Q: What is the target, and where does the binder sit?

A: It is a SipL SPOCS domain-containing protein from Pseudobacteroides, possibly a single domain of it. The binder, an antibody Fv, is modelled against several strands and their adjoining loops. All structures and binding outcomes here are computed, and none is measured.

Q: The target sequence is: MNSEIVLTSILLGSQDNIKSRKVLKGSFVLEEGQMDIYEIRKINAAICDVNDYEDEGTYYASGKVKVTMDYLVEKDCDNVESITYYLPFFLNREDKLEELQLERLSINVLFPRSLEIEAYVISCSCK

The starting Fv, numbered sequentially along each chain, is: VH: QVQLQESGPGLVKPSETLSLTCSISGVSISTQVLSWIRQSPGKGLEWIGYIYSSGRTYYNPSLKSRLTISVDTSKNQFSLKITSVTAADTAVYYCASGSKYIPSYFEYWGQGTPVTVSS VL: EIVLTQSPATLSVSPGGRASLSCRASQSIDDNLSWYQQKPGQAPRLVIYGTDVPGTDISPRFSGSRSGTDFNLTISRMQSGDFAVYFCQQYLNYRATFGQGTKLEIK

Modelled complex:
């Protein structure tokens, strides 16, 4: 068992009129050619590739949470490696006018090469 | 718009090398995970291996000692070689790809090419 | 190795009906399961990935779900083009495995 786990949680947004919420979880292992993670320096995340669906009066949305991470490969180094992963989702909406937002993102590094990413995607009323 | 097409001989003698090529259009090979999959009545769908845009390969352990997958990014092609074939290698061979940023499924498939290993 | 066991082997459904196909994983794979449709003489076509996310141009009549290691593909209001063989597929640790297939045929 790796003796060190780094938990990174980002509260990206909040809305009063949350109509639905979906928790996305993904486990990722760095490709063999990528350098081991020493320290995460920057995380960027956004919802992308959104498609709207309707079936018998029920509304749905699909999309992806794009997570880009910059990390240091060793202590006292200016070299930054960048990785990107996607978490796909499909969730219910009450109304096609609801907005999708990323409410929360958590990244757990299982050193040196494994990541667990958890994302909370919400659908909320626009206002 | 994305198209994959397998090519290669449909008949291979036992103990010889099976060699196939997949040509890709409509997407840059550098954004894809490139795969070979085969289908036979006895084993159904069987994953053979992946190759990433970096050239990194991952092989099915049951076939690994006989496999080579390679990529030519300038031609938007990748290839499969299986050495020392037997009748158990008779199958329809598919090439497939998906985004290297979502590495869990095969979005694009070739039409498949049947290969028979016969003495 | 992760084994995917599909049931039933064959399912007969009338046009306009509803089909539910099962895939059971031999161990936890979280949501990393995809479904493919294959018609005779054709390559598989992605239907659902990530348990419940539809593929490109897939009708919302197709839906996926999971309970633990049990996964289901549901097809509502069956149309003639939906009668085919369906395979589940998982990806974990750089390895993919497929279920043996369920043939969905007209009743």

What does light-chain Asn32His do?

A: Asn32 has no stable contact with the target, yet the mutant is predicted to bind far more weakly. No reliable pose emerges, so the cause is unclear. The starting Fv remains the working design.

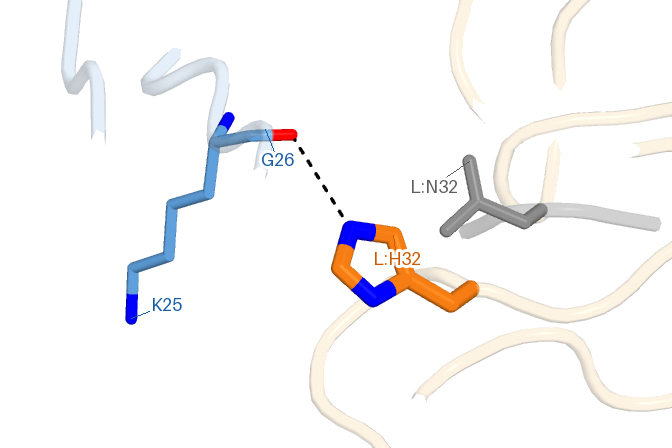
Light-chain Asn32His is shown near target Lys25 and Gly26, with the old side chain gray, the new one orange and target residues blue. The close-ups each come from a single predicted structure, whose polar contacts are dashed; the discussion ignores those that don't recur across predictions.

Q: And heavy-chain Ile102Phe?

A: Ile102, in CDR-H3, rests against target Lys64 and Tyr86. The substitution brings a large predicted loss and is dropped. The pose is uncertain, but a rigid ring may be too bulky here.

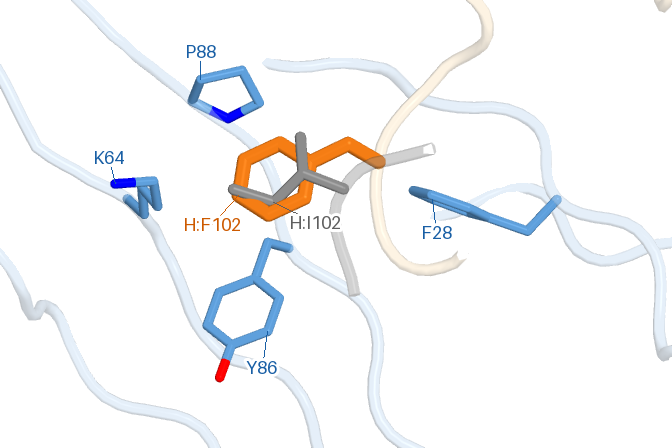
Heavy-chain Ile102Phe is shown with target Phe28, Lys64, Tyr86 and Pro88.

Q: What about heavy-chain Tyr58Arg + light-chain Tyr49Trp?

A: Tyr58 grazes target Glu31 and Glu32, while the framework residue Tyr49 lies against target Pro88. Predicted binding is much weaker, with no dependable pose, and neither substitution is kept. Arginine might seem suited to nearby glutamates, but its effect cannot be separated from that of the larger tryptophan.

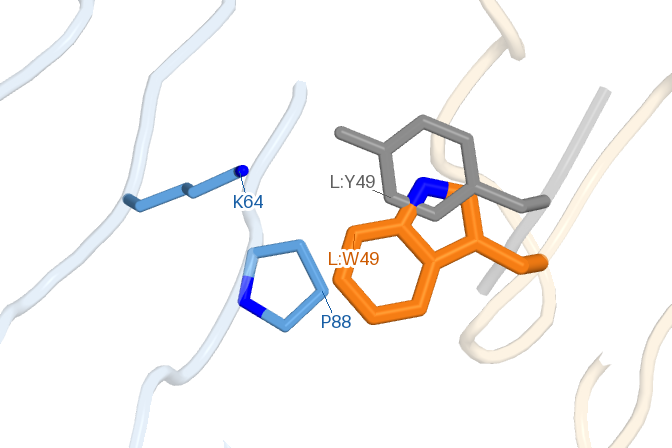
Light-chain Tyr49Trp is shown beside target Pro88.

Q: How does heavy-chain Ile102Met fare?

A: Replacing the isoleucine against target Lys64 and Tyr86 gives a predicted loss, so the working design stands. The complex cannot be placed with confidence; hydrophobic character alone seems insufficient here.

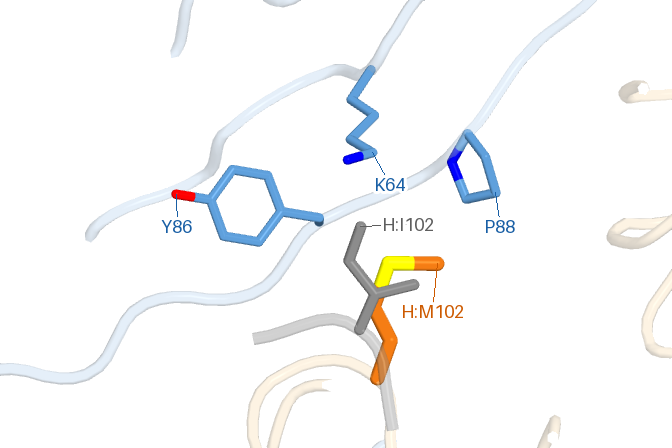
Heavy-chain Ile102Met is shown with target Lys64, Tyr86 and Pro88.

Q: And heavy-chain Arg56Lys + Ile102Val?

A: Arg56, in CDR-H2, only brushes target Glu32, and Ile102 meets target Lys64 and Tyr86. This mutant is predicted to bind more weakly and is set aside. Both substitutions are conservative, and without a trustworthy pose or separate mutants, neither can be blamed.

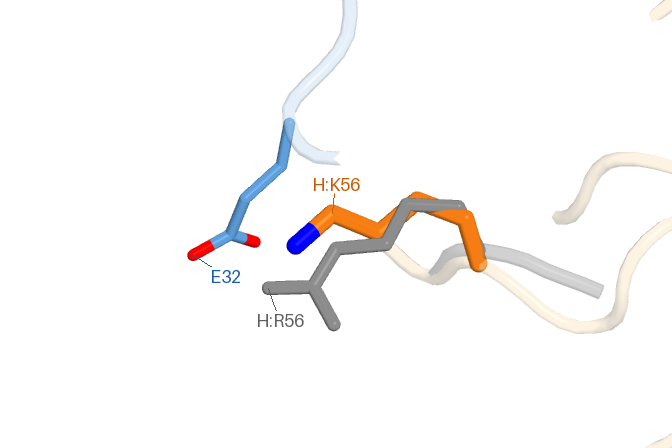
Heavy-chain Arg56Lys is overlaid on the working design's pose near target Glu32.

Q: What happens with heavy-chain Arg56Ser + Ile102Met?

A: The same contacts are at stake, with target Glu32, Lys64 and Tyr86. The result is a predicted gain, and this becomes the working design. Ser56 settles against Glu32, while Met102 keeps isoleucine's partners and adds target Pro88. Heavy-chain Ser54 gains a hydrogen bond to target Glu31 and heavy-chain Pro103 meets target Phe28, though light-chain Arg77 stops packing against target Glu56.

Since Ile102Met alone is unfavorable, serine makes the difference, by itself or together with methionine. Its small size may let CDR-H2 approach more closely.

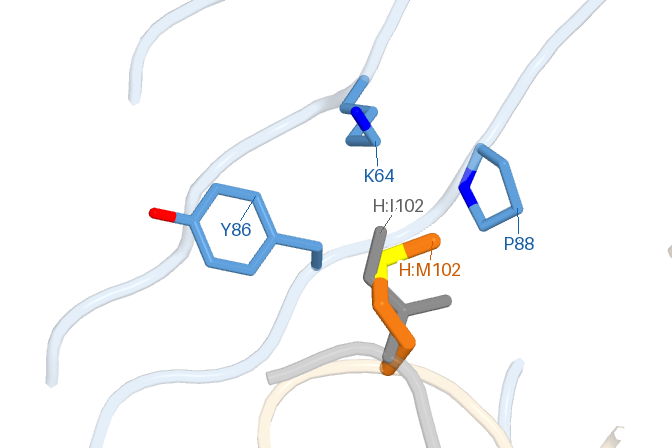
Heavy-chain Ile102Met is shown in the double mutant with target Lys64, Tyr86 and Pro88.

Q: What does heavy-chain Tyr58Phe do?

A: Tyr58 now hydrogen-bonds to the backbone of target Leu30. Predicted binding is about the same, and tyrosine stays. Phenylalanine loses that bond and just skims target Val29, suggesting that the hydroxyl adds little.

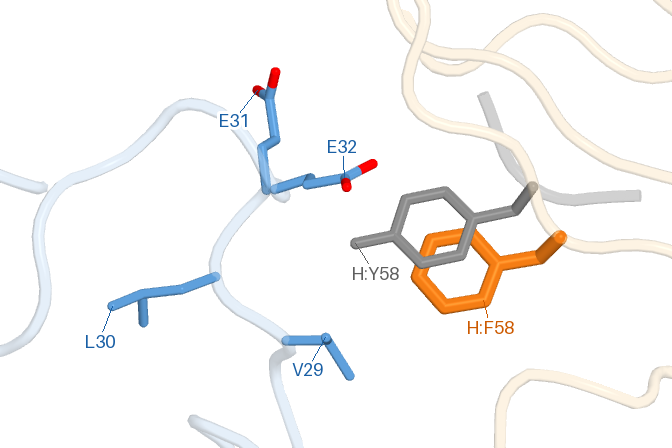
Heavy-chain Tyr58Phe is shown with target Val29, Leu30, Glu31 and Glu32.

Q: And heavy-chain Pro103Ala?

A: Pro103 sits against target Phe28 and Pro88. The prediction hardly moves, and proline is retained. Alanine makes no lasting contact, so that packing appears dispensable.

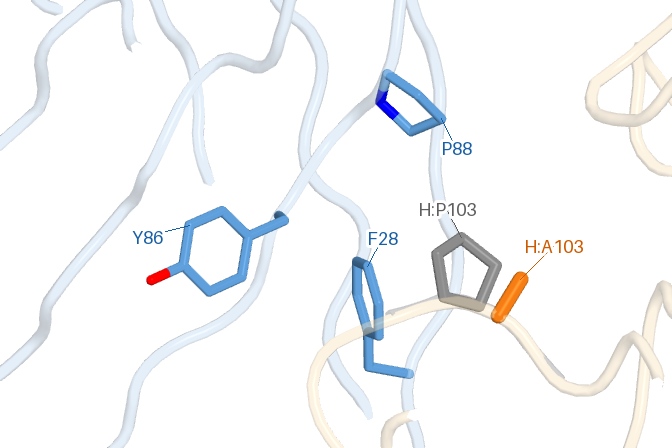
Heavy-chain Pro103Ala is shown with target Phe28, Tyr86 and Pro88.

Q: What about light-chain Tyr49Phe?

A: Tyr49 leans on target Pro88. The mutant is predicted to bind about equally well and is not adopted. Phenylalanine preserves the contact, which probably depends on the ring. Elsewhere, heavy-chain Ser56 gains a hydrogen bond to target Glu32 and light-chain Arg77 packs against target Glu56, without evident benefit.

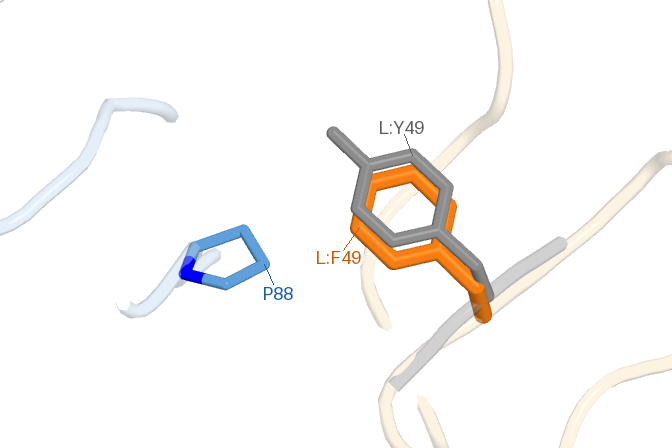
Light-chain Tyr49Phe is shown beside target Pro88.

Q: How does heavy-chain Pro103Gly fare?

A: This removes the ring touching target Phe28 and Pro88. Predicted binding is essentially unchanged, and proline stays. Glycine has no persistent contact, and the loop seems to tolerate its flexibility.

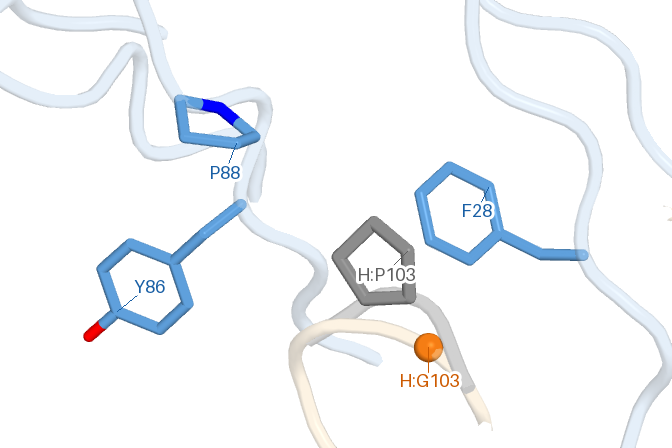
Heavy-chain Pro103Gly is shown with target Phe28, Tyr86 and Pro88.

Q: And light-chain Asn93Gly?

A: Asn93, in CDR-L3, has no consistent partner on the target. The mutant is predicted to bind more tightly and becomes the working design. Glycine has no steady partner either, although light-chain Arg77 regains its packing against target Glu56. The contacts do not really explain the gain; glycine may allow a more favorable loop shape.

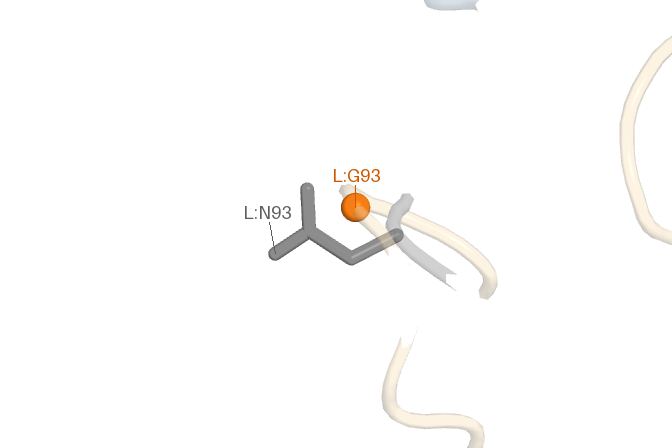
Light-chain Asn93Gly is shown with no target residue close enough to draw.

Q: What does heavy-chain Tyr52Phe do?

A: Tyr52 lies against target Glu31. A predicted gain follows, and the substitution joins the working design. Phe52 spans target Val29, Leu30 and Glu31. In the heavy chain, Tyr50 now reaches target Val29, Tyr58 reaches target Arg113, and Ser104 forms a backbone-to-backbone hydrogen bond with target Ser27, while Ser56 loses its packing against target Glu32. Shedding a hydroxyl that is costly to bury may let the ring sit closer to the nonpolar residues.

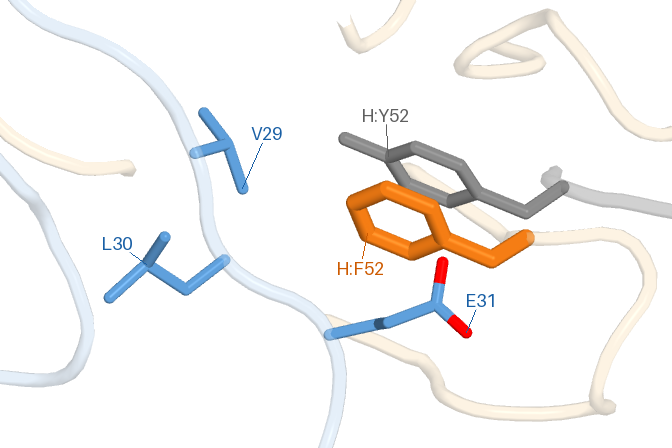
Heavy-chain Tyr52Phe is shown with target Val29, Leu30 and Glu31.

Q: What about heavy-chain Tyr50His + Ser56Phe?

A: Tyr50 contacts target Val29; Ser56 touches target Glu31 and hydrogen-bonds to the backbone of target Glu32. The predicted loss is large, and the pair is discarded. His50 has no stable contact, and Phe56 lies against both glutamates without the hydrogen bond. Also gone are the bonds from heavy-chain Ser104 to target Ser27 and from light-chain Asp31 to target Lys25, and light-chain Asn32's contact with target Gly26. Either substitution, or both, may shift the Fv off this strand.

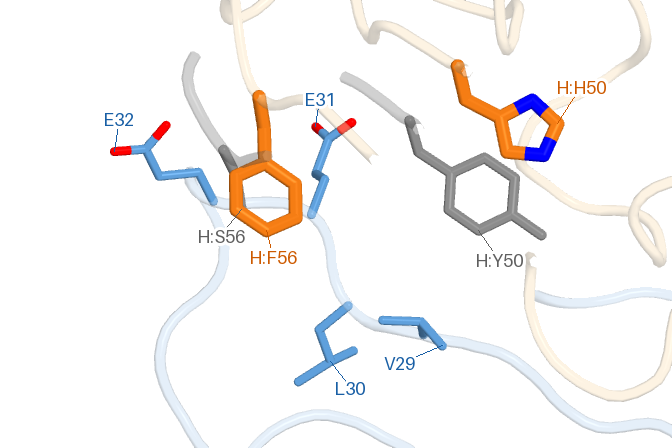
Heavy-chain Tyr50His + Ser56Phe is shown with target Val29, Leu30, Glu31 and Glu32.

Q: And light-chain Tyr91Gly?

A: Tyr91 hydrogen-bonds through its backbone to target Ser27. The mutant is predicted to bind far more weakly and is not kept. No convincing pose remains. Glycine could in principle make the same bond, so the ring may support the shape of CDR-L3.

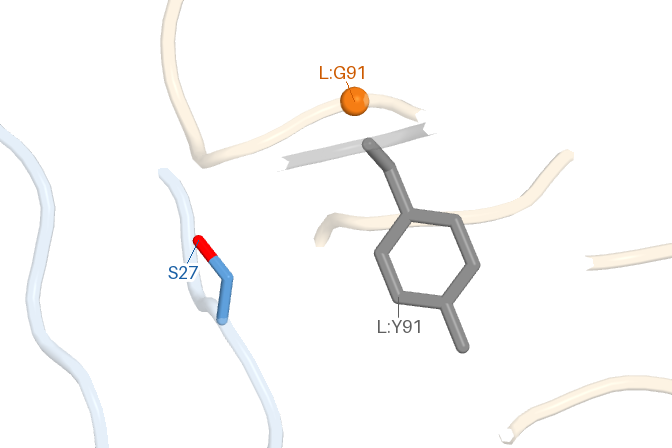
Light-chain Tyr91Gly is overlaid on the working design's pose near target Ser27.

Q: Which design comes out best?

A: The one with heavy-chain Tyr52Phe + Arg56Ser + Ile102Met and light-chain Asn93Gly. It is predicted to bind far more tightly than the start, with a confidently modelled interface.

Its sequence is: VH: QVQLQESGPGLVKPSETLSLTCSISGVSISTQVLSWIRQSPGKGLEWIGYIFSSGSTYYNPSLKSRLTISVDTSKNQFSLKITSVTAADTAVYYCASGSKYMPSYFEYWGQGTPVTVSS VL: EIVLTQSPATLSVSPGGRASLSCRASQSIDDNLSWYQQKPGQAPRLVIYGTDVPGTDISPRFSGSRSGTDFNLTISRMQSGDFAVYFCQQYLGYRATFGQGTKLEIK

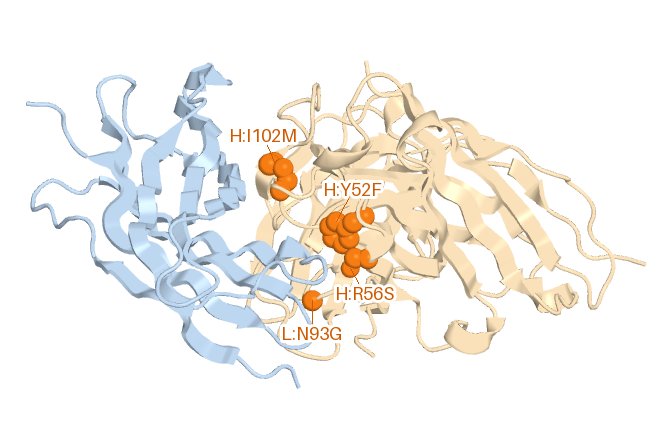
The whole complex is shown with the target pale blue, the binder pale orange and the substituted side chains as orange spheres.

Q: What does this target want from a binder?

A: The predictions favor aromatic rings at heavy-chain positions 50, 52 and 58 around target Val29, with phenylalanine at 52. They favor a small serine at heavy-chain 56, beside target Glu31 and Glu32, paired with a flexible methionine at heavy-chain 102 against target Lys64, Tyr86 and Pro88. In the light chain, they favor glycine at 93, tyrosine at 91, and either tyrosine or phenylalanine at 49. The binder's backbone adds hydrogen bonds to target Ser27 and Tyr86, and heavy-chain 103 tolerates smaller residues.

They disfavor phenylalanine at heavy-chain 102, or methionine there with heavy-chain Arg56 retained, as well as histidine at light-chain 32 and glycine at light-chain 91. The other unfavorable substitutions appear only in pairs, so their individual effects remain unknown.